Our target was a PDZ domain of glutamate receptor-interacting protein 2 from Xenopus laevis.

Target sequence: TIEITLCKEGNSFGFVMRGGAHEDWHKSRALVVTYVRPGGPADREGTLKVGDRLLCVDGISLHNITHTDALSILRQCSQEGVFQIEYDV

Starting minibinder: SPAYTPREERFLRRAREILEDLARKRGLSESRADYLYDIIKDVYEANGLKPDKELARVLFREIKDEGEDLSKSDFEWLKRELQKLIKAQ

A model of the two together, with the target as the first chain:
């Protein structure tokens, strides 16, 4: 895994994620980055890419939580967030 | 996180109303409408709270991917309503 620190710009870190736990467990998916805003915080830091999996934020596991709950965790971050991510080899 | 500006609150309120109309008038479940609204809010924030052409591009891609159970006519209706919202800003 890789650990990165991102600083918010406004209300976000400048990326979109998709997936998360689902009440129908067959539909549950890993939380995966689907968009990194050019020029945004994540893009400027340079590590996070589309396709990366988000594992933890500020030590809070994102395993088996819903997309909505993951967004809530990100919104509750202060101006900095420490992310643990994983990407395909 | 900082509070939204009045313009940003208006965008989010209108987006919510559009999804409520989709649920009420076109048969989408309330939970699916809530999920699609969360996607809209997330993309809007990730795009820097800017109701521009890039927002439209990313948003329609994400909704198409996450809304695969929408009928073609419902998706096109939603797309048109969101385009109007973005242009109104």
């Amino acid at each position: 895994t890789i650990e990165i620190t991102l600083c918010k710009e406004g209300n976000s870190f400048g990326f979109v994620m998709r997936g998360g736990a689902h009440e129908d467990w067959h539909k549950s998916r890993a939380l995966v980055v689907t968009y990194v805003r050019p020029g945004g915080p994540a893009d400027r830091e340079g590590t996070l890419k589309v396709g990366d999996r988000l594992l933890c934020v500020d030590g809070i596991s994102l395993h088996n939580i819903t997309h909505t709950d993951a967004l809530s965790i990100l919104r509750q971050c202060s101006q900095e967030g420490v992310f643990q991510i994983e990407y395909d080899v | 996180s900082p509070a939204y500006t009045p313009r940003e609150e208006r965008f989010l309120r209108r987006a919510r109303e559009i999804l409520e109309d989709l649920a009420r008038k076109r048969g989408l479940s309330e939970s699916r409408a809530d999920y699609l609204y969360d996607i809209i809010k997330d993309v809007y924030e990730a795009n820097g709270l800017k109701p521009d052409k890039e927002l439209a591009r990313v948003l329609f891609r994400e909704i198409k991917d996450e809304g695969e159970d929408l009928s073609k006519s419902d998706f096109e209706w939603l797309k048109r309503e969101l385009q109007k919202l973005i242009k109104a800003q």

Every verdict on binding here, like every structure, came from a computed prediction of the interface and was never measured.

## Mutant 1: V43→Y

We began in the binder's second helix, where V43 rested against the target's V16. With V43→Y, the design was predicted to bind far worse. The model could not place this mutant with confidence, so there were no new contacts to read. Perhaps a tyrosine ring was too large for the space that valine filled. The starting design remained our template, the best design so far.

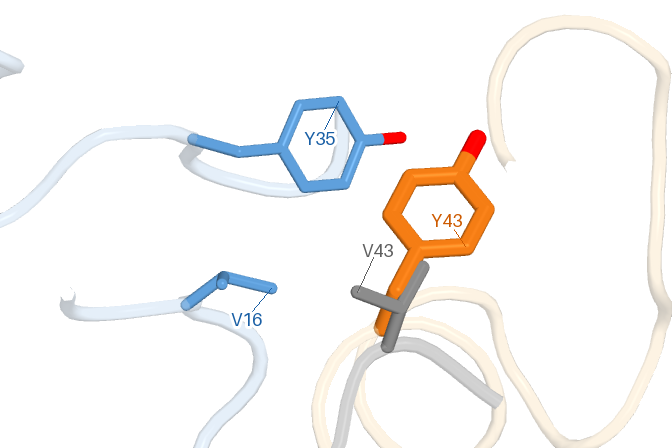
V43→Y near target V16 and Y35, with the old side chain in gray, the new one in orange and the target's residues in blue. The close-ups each come from a single predicted structure, whose polar contacts are dashed; the text counts only contacts that most of the models share.

## Mutant 2: D42→F

One position back, D42→F replaced an aspartate that lay against the target's L71. This mutant was more likely to bind, by the model. The phenylalanine reached target V16, L71 and L74, bridging a strand and a helix. That greasy patch probably suited a ring better than a charge, which is costly to take out of water. Elsewhere, binder N47 gained a hydrogen bond to target Y35. The mutant became the template.

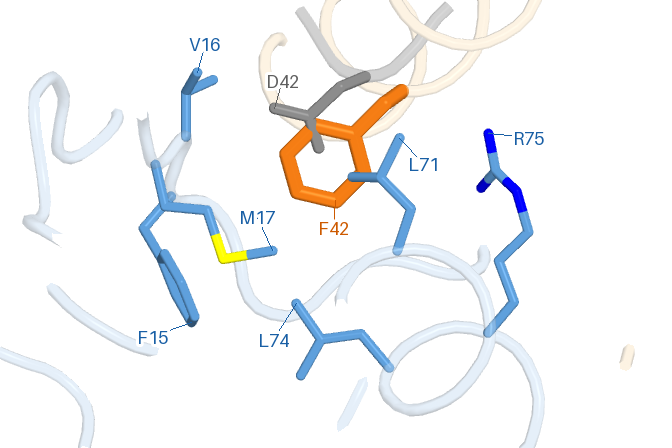
D42→F among target V16, M17, L71 and L74.

## Mutant 3: N47→V

That asparagine, bonded to target Y35 from the end of helix 2, came next, with N47→V. The prediction was for better binding, and the change was kept. Valine lay against the same tyrosine, suggesting that nonpolar contact served this spot better than the hydrogen bond had. The binder's F42 also reached target M17, which may have contributed.

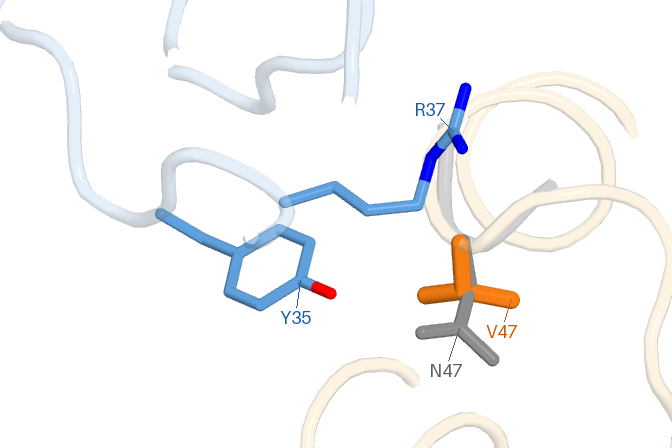
N47→V beside target Y35 and R37.

## Mutant 4: L49→G

In the loop after helix 2, L49→G removed a side chain that only grazed the target's G10. By the model, the result was less likely to bind. Glycine made no lasting contact with the target, but so small a loss hardly explained the outcome. The loop may have become too flexible.

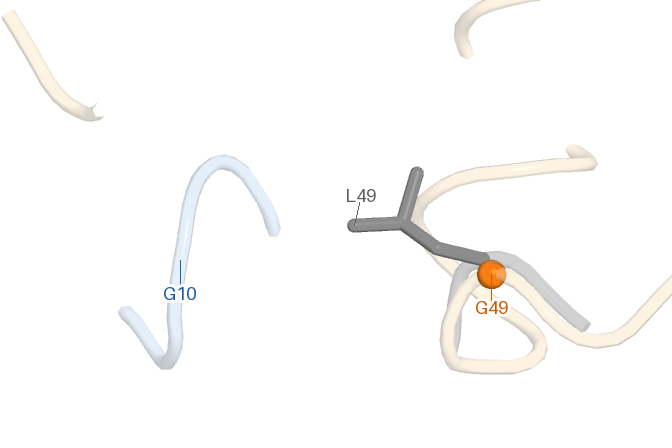
L49→G near target G10.

## Mutant 5: E62→F

Over in helix 3, the binder's E62 leaned on target V16 and hydrogen-bonded to target H67. The change E62→F was predicted to bind worse than the template. The ring touched both residues but could not make that hydrogen bond, and binder Y35 and E66 lost their packing against target T68 and H67, respectively. Its bulk may have disturbed the fit around it.

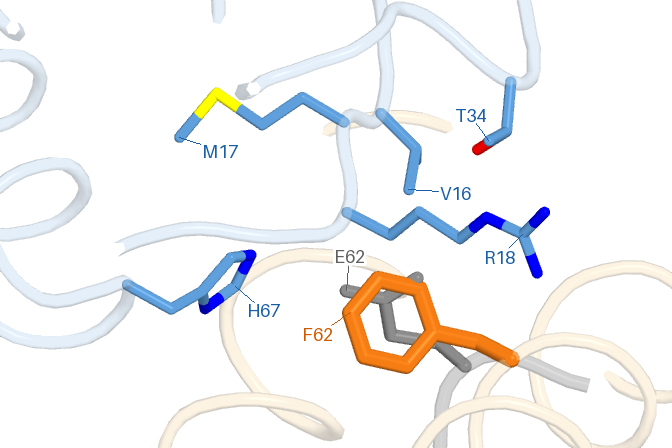
E62→F with target V16, R18, T34 and H67.

## Mutant 6: P2→V, Y35→D, K41→I

Here three changes came together. P2→V replaced a proline that brushed target N11. In helix 2, Y35→D removed a ring lying on target H67 and T68, and K41→I removed a positive charge close to target R75.

The model judged the combination more likely to bind, and it became the template. V2 settled against target G10 and made a backbone hydrogen bond to N11, D35 stayed on target T68, and I41 lay along target R75. Binder E45 also gained a hydrogen bond to target N11. Relief of charge repulsion and a better anchored N-terminus were both plausible reasons, though no change was tested alone.

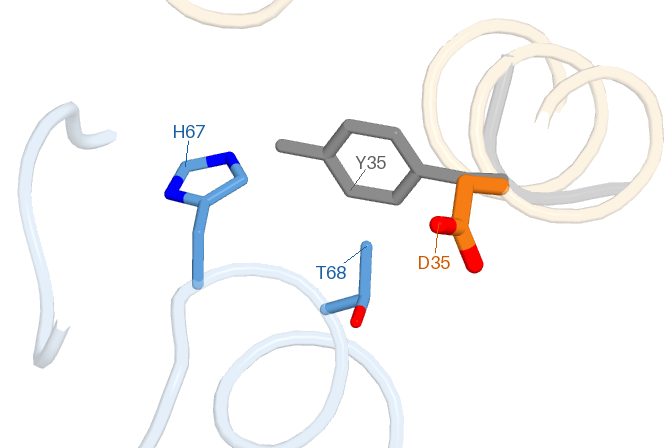
The binder's Y35→D beside target H67 and T68.

## Mutant 7: E45→K, A46→N, E62→Q, D65→Y

In helix 2, E45→K reversed a charge that paired with target R75 and hydrogen-bonded to N11, while A46→N enlarged a residue whose backbone bonded to target R37. In helix 3, E62→Q altered the partner of target H67, and D65→Y replaced an aspartate salt-bridged to target R18.

This set was predicted to bind much worse. New hydrogen bonds did form, from N46 to the target backbone at G14 and F15, from Q62 to that at M17, and from Y65 to target R18. But both salt bridges were gone, and binder V43 came off target V16. Those losses may have outweighed the gains.

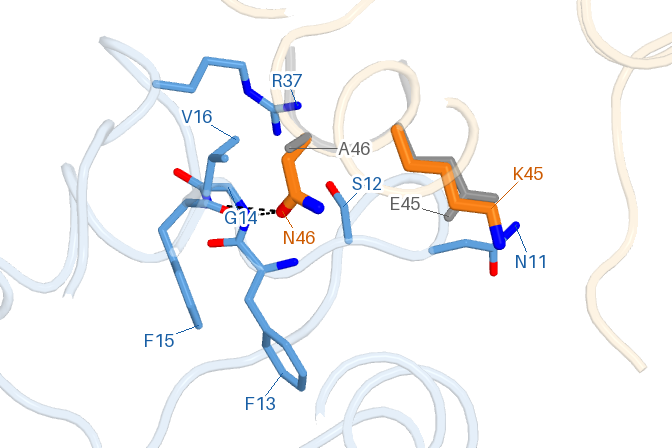
A46→N and E45→K along target N11 through V16, with R37.

## Mutant 8: D38→A, I39→L, E62→S, E66→Q

D38→A and I39→L fell in helix 2, where the aspartate skimmed target L71 and the isoleucine rested on target H67. E62→S and E66→Q fell in helix 3, where E62 hydrogen-bonded to that histidine, and E66 touched it while bonding to the backbone of target G19.

Binding was predicted to be better, and all four changes were carried forward. Q66 kept the glutamate's contacts, while A38, L39 and S62 met the target only lightly. Binder D35 gained a hydrogen bond to target T68, and binder V58 reached target V16. Shedding three acidic groups that had no salt bridge to the target may have made this face easier to bury, but the credit belonged to the set.

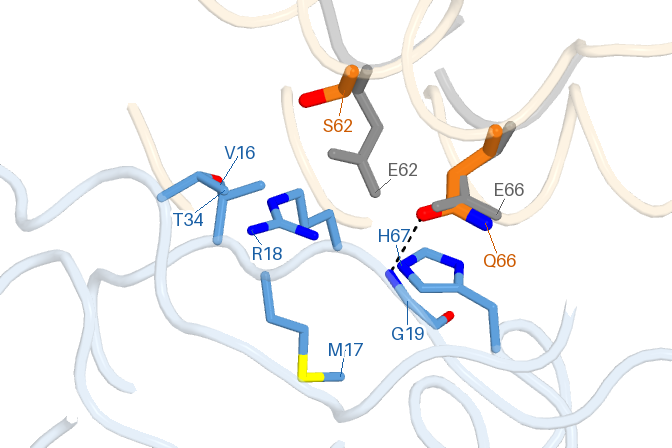
E66→Q and E62→S near target V16, R18, G19 and H67.

## Mutant 9: V2→E

Back at the N-terminus, V2→E put a charge where valine had touched target G10 and made a backbone hydrogen bond to N11. The model found this mutant far less likely to bind. Glutamate held no stable contact with the target, and binder D35 lost its packing on target T68. The valine probably helped pin this end to the target's loop, whereas glutamate favored water.

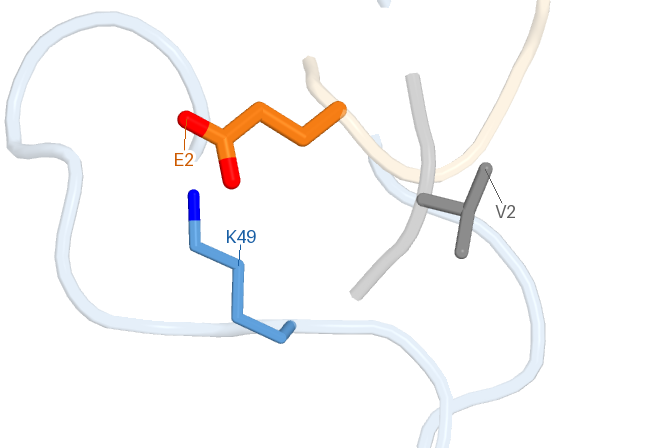
V2→E with target K49, the old binder superimposed on the new pose.

## Mutant 10: F42→Y

What about a single added hydroxyl? F42→Y altered the ring that sat among target V16, M17, L71 and L74. Predicted binding was about the same, and the template kept phenylalanine. Tyrosine held three of those contacts, lost M17 and hydrogen-bonded to the backbone of target F15. The ring seemed to be what mattered, with the new bond perhaps just repaying the cost of burying a polar group.

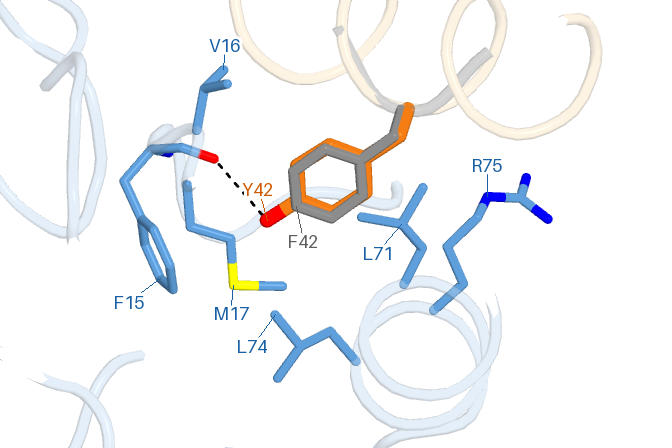
F42→Y among target F15, V16, M17, L71 and L74.

## Mutant 11: F42→M, V43→L, V58→Y

F42→M exchanged that same ring for a flexible chain. With it came V43→L, at a contact with target V16, and V58→Y in helix 3, where valine touched target V16 and Y35. The trio was much less likely to bind, by the model. The binder shifted, leaving M42 against target H67 and neither L43 nor Y58 in steady contact. Hydrophobic character alone was apparently not enough without the right shapes, although the blame could not be divided.

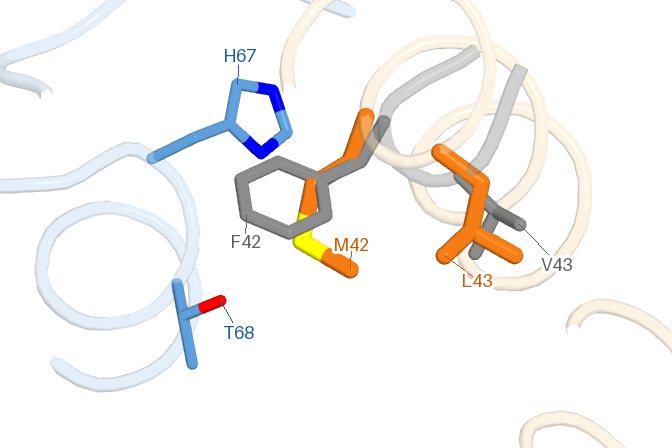
F42→M and V43→L with target H67 and T68, the old binder superimposed on the new pose.

## Mutant 12: D65→V

In helix 3, D65→V replaced an aspartate lying against the target's R18. Far worse binding was predicted. Valine found no lasting partner, the binder moved, and its V58 left target V16. Although the template showed no salt bridge here, an acidic group near the arginine may still have helped orient the helix.

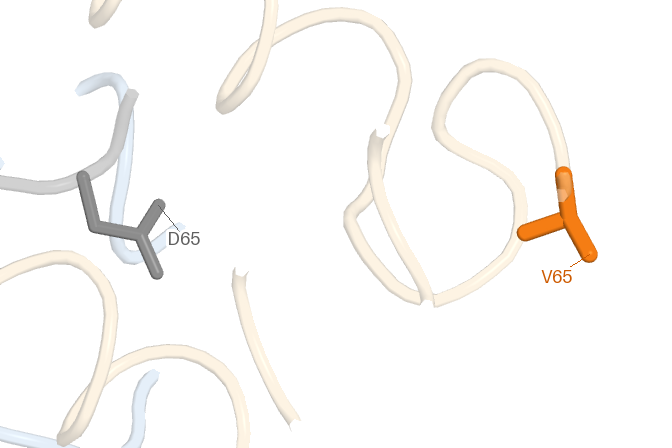
D65→V, the old binder superimposed on the new pose, with no target residue near enough to draw.

## Mutant 13: V2→H, A38→S, G48→Y

V2→H changed the valine on target G10 and N11. A38→S changed a helix 2 residue in light contact with target T68 and L71, and G48→Y a loop glycine that grazed target R37. Together they made the design far less likely to bind, by the model. No reliable pose emerged, so contacts offered no explanation. Losing the valine or putting a ring into the turn could each have hurt.

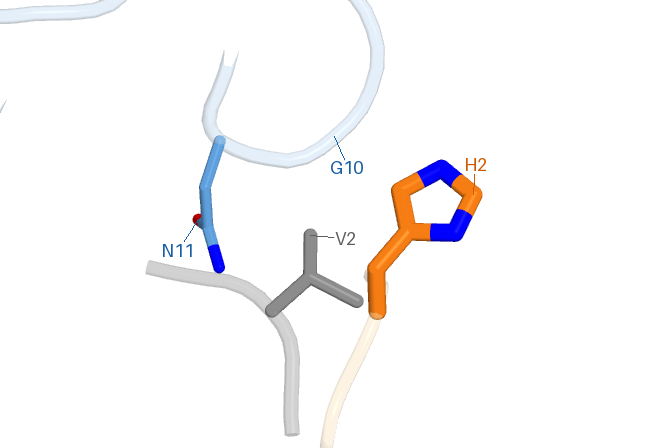
V2→H near target G10 and N11, the mutant superimposed on the template's pose.

## Mutant 14: Y4→F, A46→I, V58→L

Near the N-terminus, Y4→F took the hydroxyl from a tyrosine hydrogen-bonded to target R75. A46→I added bulk where the binder's backbone bonded to target R37, and V58→L lengthened the side chain on target V16 and Y35. This mutant was predicted to bind much worse, and its placement was too uncertain to interpret. A lost hydrogen bond and crowding were both possible causes.

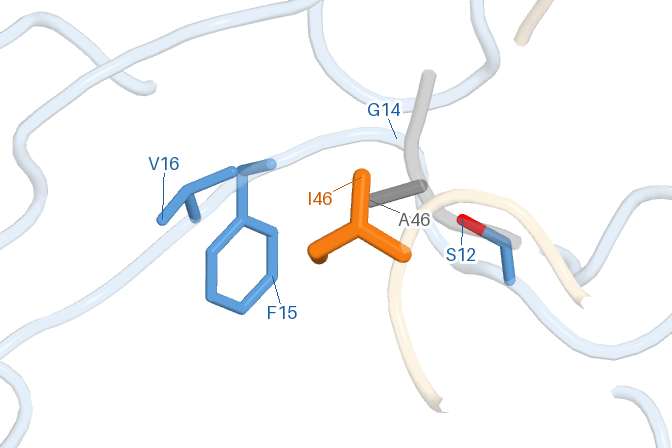
A46→I near target S12, G14, F15 and V16.

## Mutant 15: A3→P, E45→D, F60→I

E45→D shortened the glutamate that engaged target N11 and R75. It came with A3→P near the N-terminus and F60→I in helix 3, where neither old residue had steady target contact.

The model rated binding far less likely. D45 kept the salt bridge and still touched N11, but lost the hydrogen bond, while P3 and I60 stayed clear of the target. Binder F42 came off target V16, and new hydrogen bonds to target H22 and E23 evidently did not compensate. The shorter reach may have mattered, as may changes within the binder's own fold.

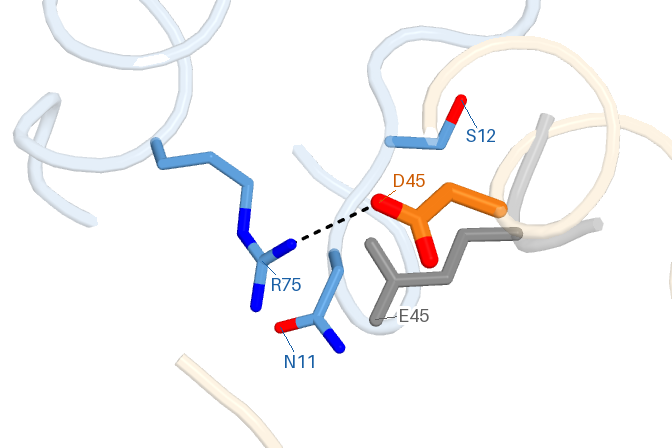
E45→D with target N11, S12 and R75.

## Mutant 16: A38→S, E45→D, E68→P

E45→D appeared again at that N11 and R75 site, now with A38→S, at the light contact with target T68 and L71, and E68→P, at a loop residue hydrogen-bonded to target H22. This combination was predicted to bind worse. S38 only brushed target L71, and proline lost H22. Once more D45 kept its salt bridge without the N11 hydrogen bond, and binder F42 left target V16. The repetition suggested that aspartate was too short, though it was never tested alone.

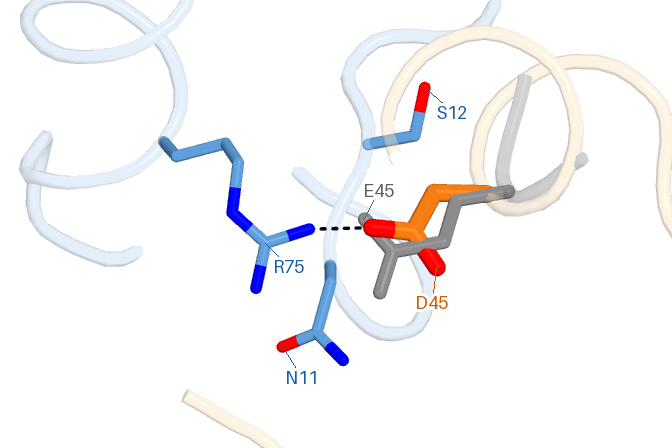
E45→D in this mutant, beside target N11, S12 and R75.

## What the predictions favored

The best design was mutant 8, which carried P2→V, Y35→D, D38→A, I39→L, K41→I, D42→F, N47→V, E62→S and E66→Q. It was predicted to bind far better than the start, with a confidently modelled interface.

Final sequence: SVAYTPREERFLRRAREILEDLARKRGLSESRADDLYALIIFVYEAVGLKPDKELARVLFRSIKDQGEDLSKSDFEWLKRELQKLIKAQ

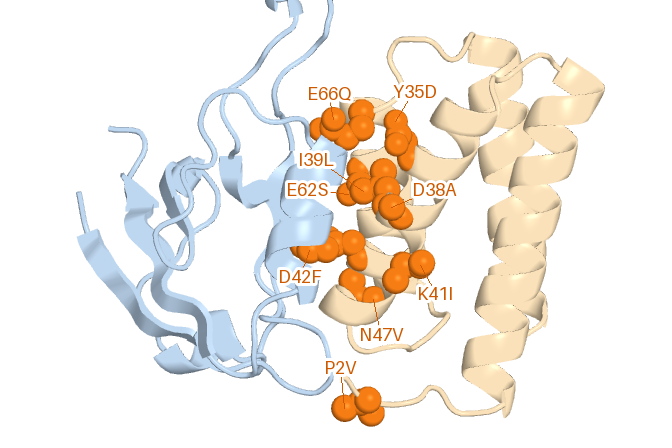
The final complex, with the target in pale blue, the binder in pale orange and side chains that differ from the start as orange spheres.

So what did this target want? At the center, the predictions favored an aromatic ring at binder position 42, either phenylalanine or tyrosine, against target V16, L71 and L74. Beside it, compact valines at 43, 47 and 58 covered target V16 and Y35, while another valine at position 2 held the target's loop at G10 and N11.

Around that center, the favored design was polar. Its E45 reached both N11 and R75 on the target, and its D65 lay against target R18. Binder Y4, D35, E54, Q66 and E68 hydrogen-bonded to target R75, T68, Y35, the G19 backbone and H22, respectively.

The predictions argued against large rings at binder positions 43 and 62, acids at 2 and 42, glycine at 49 and valine at 65. Less certainly, since these changes came in groups, they favored keeping position 46 small, leaving 38, 62 and 66 uncharged, and keeping lysine at 41 or 45 away from the target's R75.